Student: How can a nanobody cover a mostly helical site where greasy side chains lie beside acids and amides that need polar partners? The target is a putative phage tail assembly chaperone from Alteromonadales.

Target sequence: MAFEKKIKLEILGTDFEFTVSGAAYDKLQTELVKPKPKHKQAFTNFLTGVVNDKQRNDLIEIVKKPGAPFEIANALIEEYQDDLDIVVKK

Starting nanobody: QVQLAESGGGLVQPGGSLRLSCSASGGVDRASSEGWYRQAPGKQRELVASIFPRINGVTNYADSVKGRFTISRDNVEKRVYLEMNNLKPEDTAVYYCNAREKRVSYWGQGTQVTVSS

Backbone model:
């Protein structure tokens, strides 16, 4: 089971590289279930925490766009979760 | 091929309510995101509301509609709704539903919402 995955996304014509660890994923999930969640901040912290260090400032400008932190995080989680192959046995 | 269809638009007085519905032919059963966008004449299409099933069902709203609009999904009927309350003239636009599944985005043809006396 992969706990860390390197994912590349093209965002506004530029390739961004992210390294998503199980710890980063779990931290995001914990933030999302809090009673008063700050969703935009949680997604932004997740993205800036897992993006290639050299690209962090460029990403910070992009996530200021309305909806961007949600859509980018959603795309990353989609790629991260695809490594799971779960079959229900009867 | 997946096709999205909006319904529920129409003419309504300021302060009124409408409920938009979006259905998918060809099946969008496991969308990673679903949402509503709108476009007024001469303006760019803007986000109204989104829902993200794969990240705990989190919703996001444009500041201009927070507290007045609610996005929801009926998993049994495979429909996405936008409840619009306390409608204002500036809400007048064509409303489009959008869904993302398997990394592909699908768009509906749009439904007109007009808020006028």
């Amino acid at each position: 089971m992969a706990f860390e995955k390197k994912i590349k996304l093209e965002i506004l014509g530029t390739d961004f590289e992210f390294t998503v660890s199980g710890a980063a994923y779990d931290k995001l999930q914990t933030e999302l279930v809090k009673p008063k969640p700050k969703h935009k901040q949680a997604f932004t912290n997740f993205l800036t925490g897992v993006v290639n260090d050299k690209q962090r400032n460029d990403l910070i400008e992009i996530v200021k766009k309305p909806g961007a932190p949600f859509e980018i995080a959603n795309a990353l989680i989609e790629e991260y979760q695809d490594d799971l192959d779960i079959v229900v046995k009867k | 091929q997946v096709q999205l269809a909006e319904s529920g638009g129409g003419l309504v007085q300021p302060g009124g309510s409408l409920r938009l519905s979006c259905s998918a032919s060809g099946g969008v059963d496991r969308a990673s995101s679903e949402g509503w966008y709108r476009q007024a004449p001469g303006k760019q299409r803007e986000l109204v509301a989104s829902i993200f099933p794969r990240i705990n069902g989190v919703t996001n709203y444009a500041d201009s509609v927070k507290g007045r609009f609610t996005i929801s999904r009926d998993n049994v009927e495979k429909r996405v709704y936008l409840e619009m309350n306390n409608l204002k003239p500036e809400d007048t636009a064509v409303y489009y539903c959008n869904a993302r599944e398997k990394r592909v985005s699908y768009w509906g043809q749009g439904t007109q919402v007009t808020v006028s006396s």

Tutor: Every structure and outcome here is computed, with no experiment behind it. Numbering runs sequentially along each chain rather than by an antibody scheme. Initially, the binder's CDR2 residues Phe52, Ile55 and Val58 cover a patch around target Phe43 and Phe70. In CDR1, Ser32 hydrogen-bonds through its backbone to target Asn74, while CDR3's Arg100 and Arg103 pair with target acids. Each trial is compared with the best design so far, the reference.

Student: Do S32I and I55F make the nanobody bind better?

Tutor: No, predicted binding is far worse. Binder Ser32 bonds to target Asn74, and binder Ile55 rests against target Phe43, Asn74 and Ile77, but the variant has no reliable placement. Both edits add bulk, so crowding is plausible, though neither can be singled out.

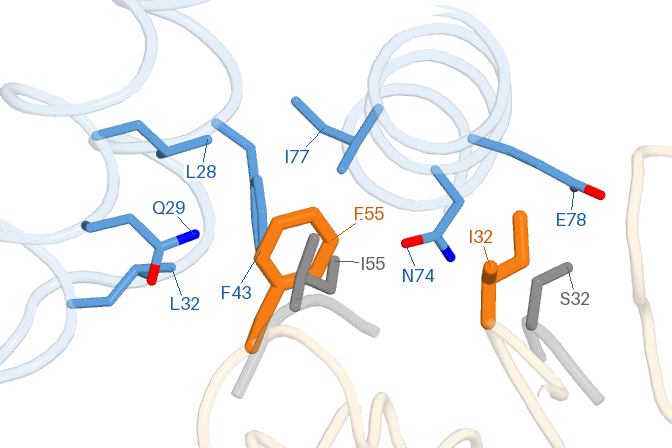
I55F and S32I near target Phe43 and Asn74, with old side chains gray, new ones orange and target residues blue. Dashes in these pictures mark polar contacts in a single prediction; only those that persist from model to model count as bonds in the text.

Student: True or false: F52Y with N56G would outperform the reference.

Tutor: False, they are predicted to tie. Binder Tyr52 keeps the ring's contacts with target Phe70, Glu71 and Asn74 and adds a hydrogen bond to Glu71. Binder Gly56 loses a faint touch on target Leu32 and Val33. Neither edit is kept.

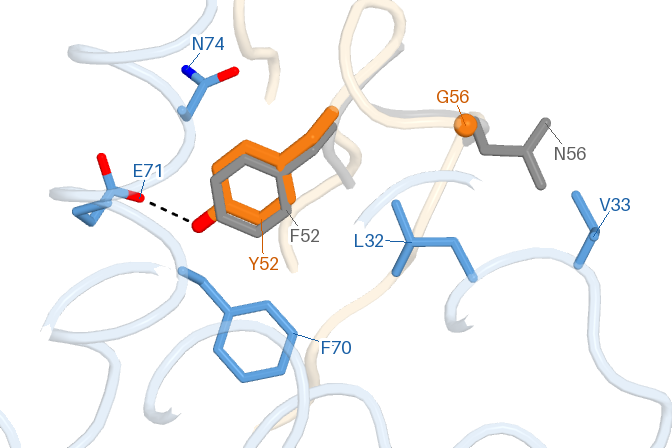
F52Y and N56G near target Leu32, Val33, Phe70 and Glu71.

Student: What consequence do I55L and E101V have for binding?

Tutor: Predicted binding becomes stronger, and both edits enter the reference. Binder Leu55 meets the same target residues as isoleucine, while CDR3 position 101 makes no lasting contact before or after. Binder Arg54, however, gains packing against target Glu78 and a hydrogen bond to Gln81. Leucine may fit better, or removing a negative charge may suit this acidic site.

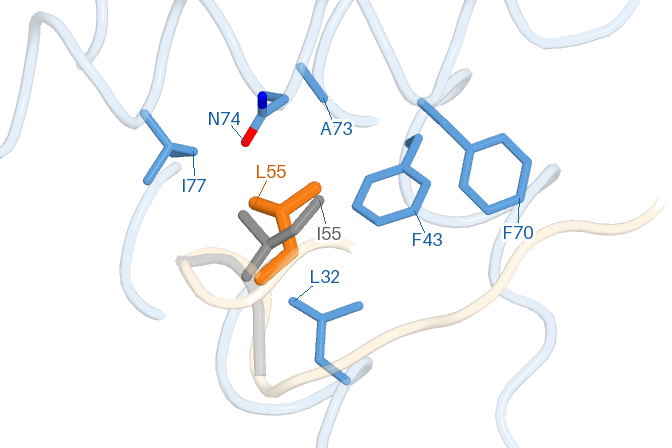
I55L among target Phe43, Phe70, Asn74 and Ile77.

Student: Do S32N, R54E and V58T improve binding?

Tutor: No, it is predicted to fall sharply, with no trustworthy pose. In the reference, binder Arg54 contacts target Glu78, Gln81 and Asp83, so a glutamate there could be repelled. Threonine at binder position 58 brings a hydroxyl to where valine meets target His39, Phe43 and Phe70. Replacing binder Ser32 may also contribute.

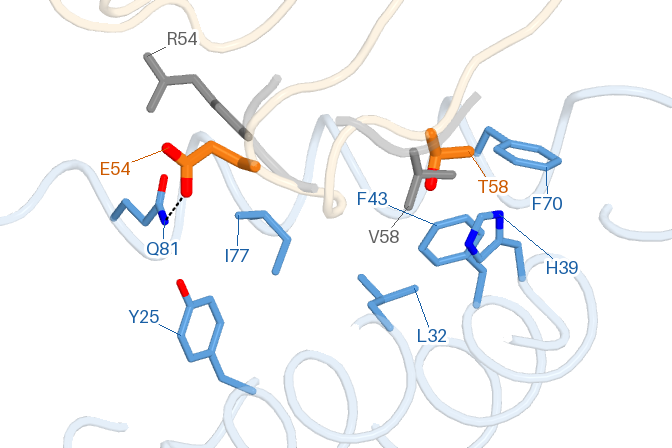
V58T and R54E near target His39, Phe43, Phe70 and Gln81.

Student: True or false: S33A, P53L and R100K together would beat the reference.

Tutor: True, the prediction improves, and all three carry forward. Binder Ala33 only grazes target Asn74, as serine did, and binder Leu53 now grazes it too. Binder Lys100 trades a salt bridge with target Glu78 for a light touch on Glu71. Meanwhile, binder Arg54 gains a backbone hydrogen bond to target Asn74 and packs against Asn74 and Ile77, though binder Leu55 leaves the latter. Removing proline may let CDR2 settle differently, but that edit is not isolated.

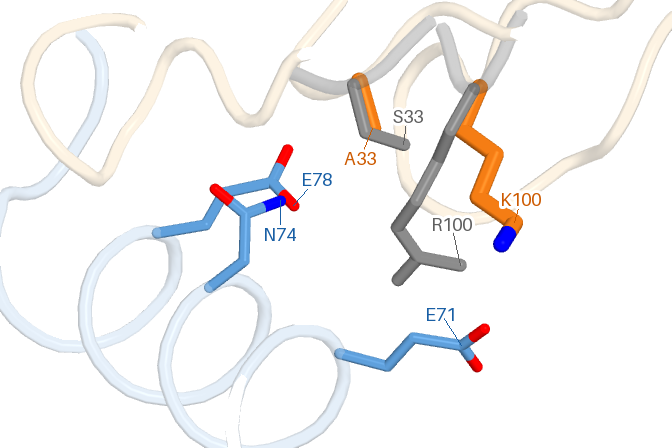
R100K and S33A near target Glu71, Asn74 and Glu78.

Student: What does S105N do to binding?

Tutor: Essentially nothing, by the prediction. Neither serine nor asparagine at this CDR3 position holds on to the target, and the reference keeps serine.

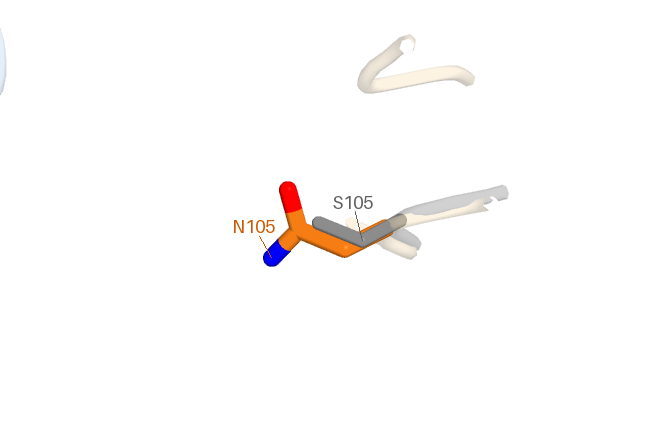
S105N, with no target residue close enough to draw.

Student: Does the nanobody bind better with R54Y and L55F?

Tutor: No, computed binding is much weaker, and no dependable pose emerges. Tyrosine cannot reproduce the salt bridge from binder Arg54 to target Glu78. Binder Leu55 nestles among target Phe43, Phe70, Ala73 and Asn74, where a rigid ring may not fit.

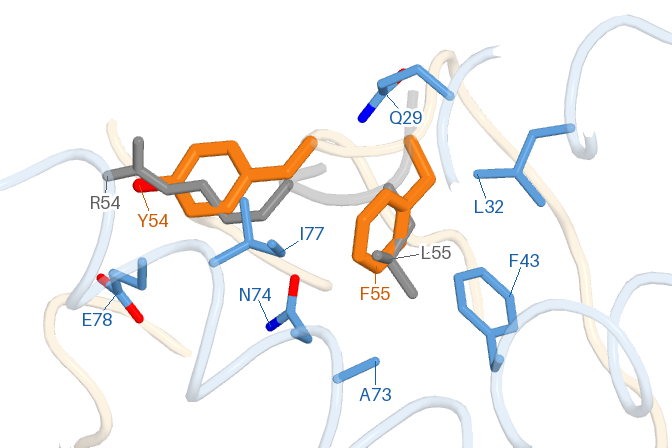
L55F and R54Y near target Phe43, Ala73, Asn74 and Glu78.

Student: True or false: a variant with R30Y, S32T and A33T would outperform the reference.

Tutor: False, it is expected to underperform badly. Within CDR1, position 30 stays off the target, Thr33 gains a hydrogen bond to target Asn74, and Thr32 keeps its backbone bond. But target Glu78 loses both its hydrogen bond from binder position 32 and its salt bridge with binder Arg54, pairing with binder Arg103 instead. Threonine's extra methyl may disturb this polar cluster.

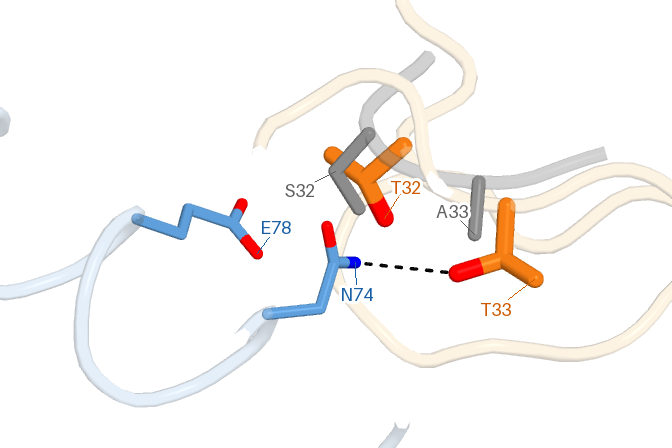
S32T and A33T beside target Asn74 and Glu78.

Student: How do R54Q and L55M affect binding?

Tutor: It becomes far weaker in the prediction. Binder Gln54 hydrogen-bonds to target Asn74 but lacks arginine's links to target Ile77 and Gln81 and its salt bridge with Glu78. Binder Met55 exchanges target Phe70 for Ile77, and binder Ser32 no longer bonds to target Asn74 through its backbone. Losing arginine's charge and reach is a plausible cause, though methionine may share the blame.

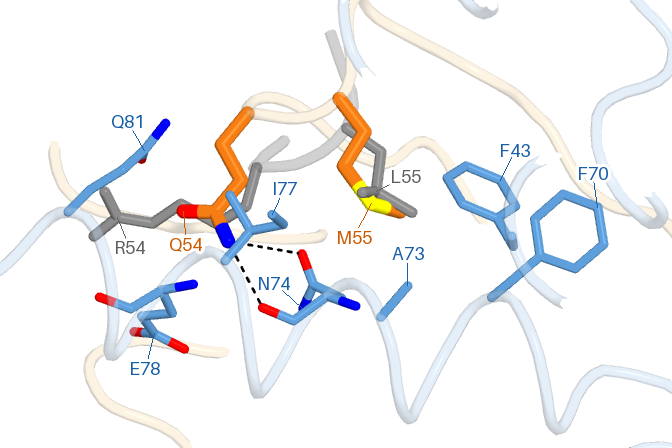
L55M and R54Q near target Phe70, Asn74, Glu78 and Gln81.

Student: Do S32N and F52Q strengthen binding?

Tutor: No, modelled binding drops steeply, leaving no credible pose. Binder Phe52 lies against target Phe70, Glu71 and Asn74, and glutamine probably replaces that broad face poorly. The other edit may upset the bonds from binder Ser32 to target Asn74 and Glu78.

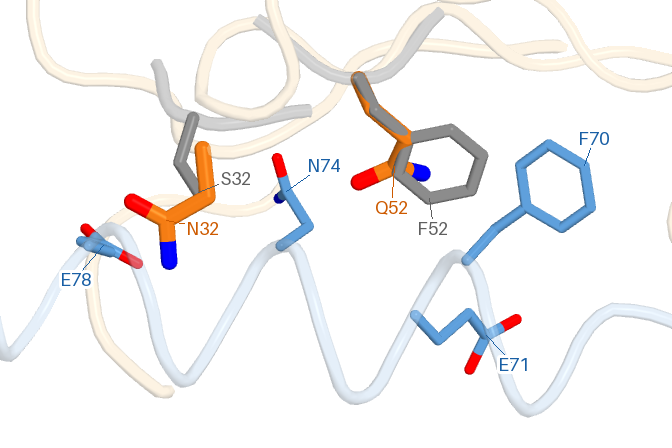
F52Q and S32N laid onto the earlier design's pose, near target Phe70, Glu71, Asn74 and Glu78.

Student: True or false: A31I would do better than the reference.

Tutor: True, it is predicted to bind better and becomes the reference. Neither side chain at this CDR1 position makes steady contact, so any effect seems indirect. Binder Lys102 gains a backbone hydrogen bond to target Glu78, and binder Arg103 reaches target Ala75 and the backbone of Glu10. Salt bridges from binder Arg54 to target Glu78 and from binder Arg103 to target Glu79 disappear. The contacts do not clearly explain the net gain.

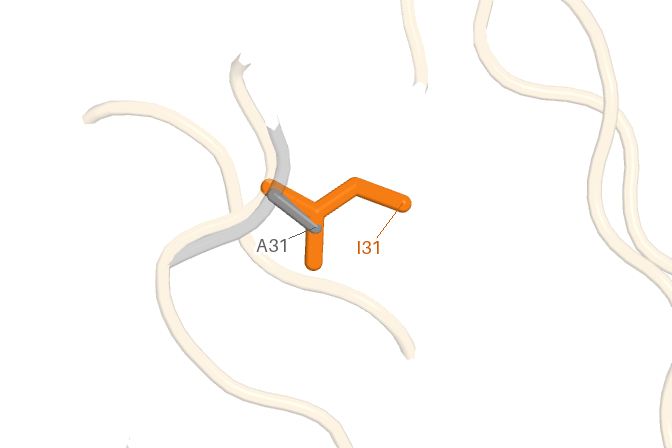
A31I, with no target residue near enough to show.

Student: What follows from L53G?

Tutor: Predicted binding becomes much weaker, and the pose is uncertain. Binder Leu53 only brushes target Asn74, so lost contact hardly explains it. Glycine may loosen the loop that presents binder Phe52, Arg54 and Leu55.

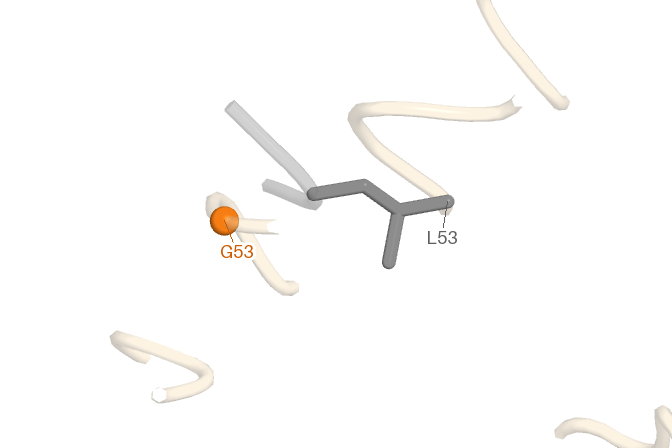
L53G, with no target residue within drawing range.

Student: Does binding go up with R30K, S32R and K102G?

Tutor: No, it is predicted to go far down. Binder Lys30 loses only a marginal contact. Binder Arg32 forms a salt bridge with target Glu78 but gives up serine's hydrogen bonds, and binder Gly102 loses lysine's hold on target Glu78 and Asp82. Binder Arg54 regains its bridge to target Glu78 while leaving Ile77 and Gln81. The new charge pairs apparently cannot repay those losses.

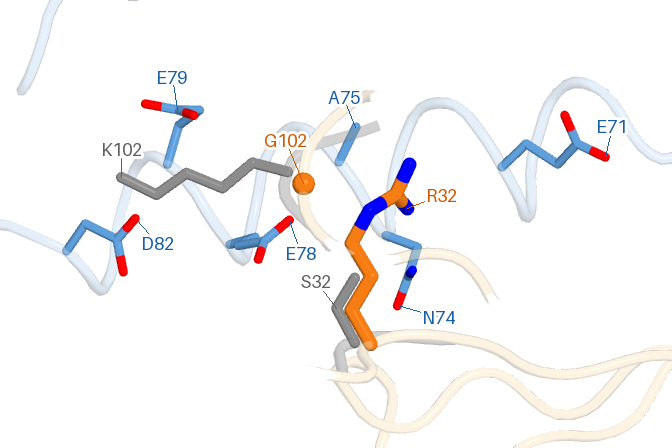
S32R and K102G near target Asn74, Glu78 and Asp82.

Student: True or false: L55Y would outperform the reference.

Tutor: False, its computed binding is far poorer, with no convincing placement. Binder Leu55 sits among target Leu32, Phe43, Phe70, Ala73 and Asn74. This lone edit suggests that the largely nonpolar hollow cannot take a large ring, consistent with both trials that included phenylalanine here.

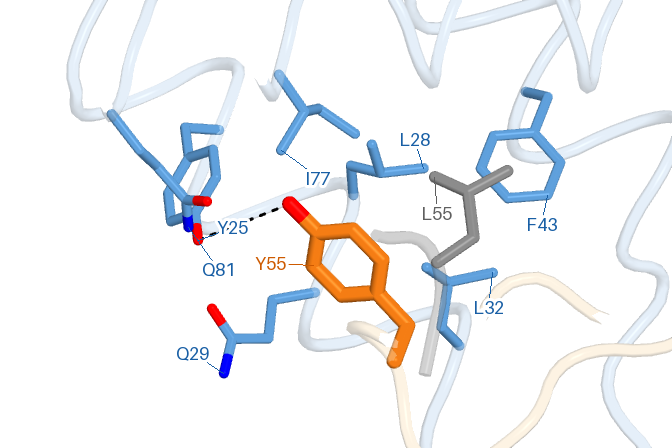
L55Y near target Leu28, Leu32, Phe43 and Ile77.

Student: What is the effect of S32N with V101H?

Tutor: Modelled binding weakens greatly. Binder Asn32 retains serine's contacts, and binder His101 loses just a slight touch on target Glu78, so the edited positions explain little. Elsewhere, binder Arg54 releases target Gln81, and binder Lys102 releases target Glu78 and Asp82. New salt bridges to target Glu71, Glu78 and Glu79 seem not to compensate.

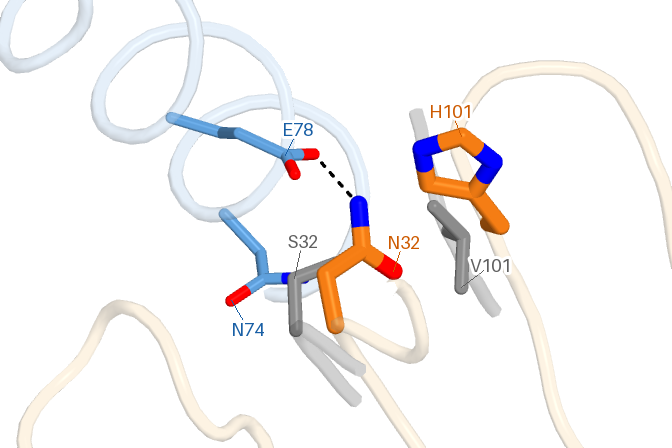
S32N and V101H beside target Asn74 and Glu78.

Student: Do S32N and V58I make a better binder?

Tutor: No, predicted binding is far worse. Binder Ile58 adds target Leu32 to valine's contacts, and binder Asn32 adds a hydrogen bond to target Asn74. Yet binder Arg54 loses target Ile77 and Gln81, and binder Lys102 loses its backbone bond to target Glu78. Similar losses in the previous trial cast suspicion on S32N, although it is never tried alone.

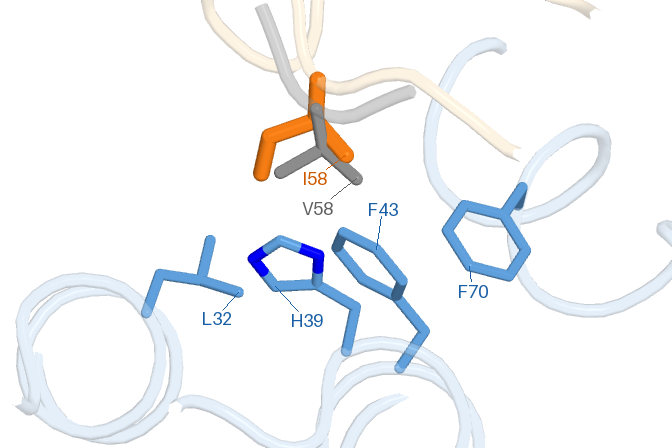
V58I among target Leu32, His39, Phe43 and Phe70.

Student: Which design is best overall?

Tutor: The one carrying A31I, S33A, P53L, I55L, R100K and E101V. It is predicted to bind far better than the start, with a confidently modelled interface.

Final sequence: QVQLAESGGGLVQPGGSLRLSCSASGGVDRISAEGWYRQAPGKQRELVASIFLRLNGVTNYADSVKGRFTISRDNVEKRVYLEMNNLKPEDTAVYYCNAKVKRVSYWGQGTQVTVSS

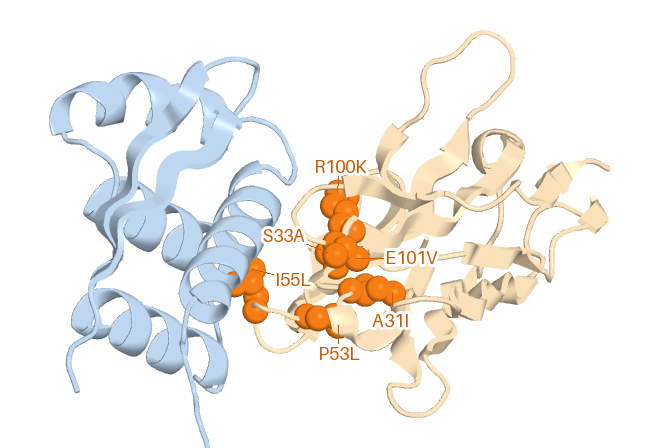
The final complex, with the target pale blue, the binder pale orange and side chains that differ from the start as orange spheres.

Student: So what does this target want from a binder?

Tutor: The predictions favor a fitted hydrophobic face over target Phe43 and Phe70, made of an aromatic ring at binder position 52, leucine at 55 and valine at 58. Beside it, they favor the binder's small Ser32 and long, positive Arg54 around target Asn74 and Glu78, with the arginine reaching target Gln81. In CDR3, Lys102 pairs with target Asp82, and Arg103 bonds to the target's backbone at Glu10. Binder Ile31 and Leu53 are favored despite little contact, perhaps because they shape the loops.

The predictions disfavor rings at binder position 55 and glycine at 53. Every variant that enlarges binder Ser32 or replaces Arg54 also fares badly, though always alongside other edits. Extra salt bridges or hydrogen bonds alone do not ensure better predicted binding.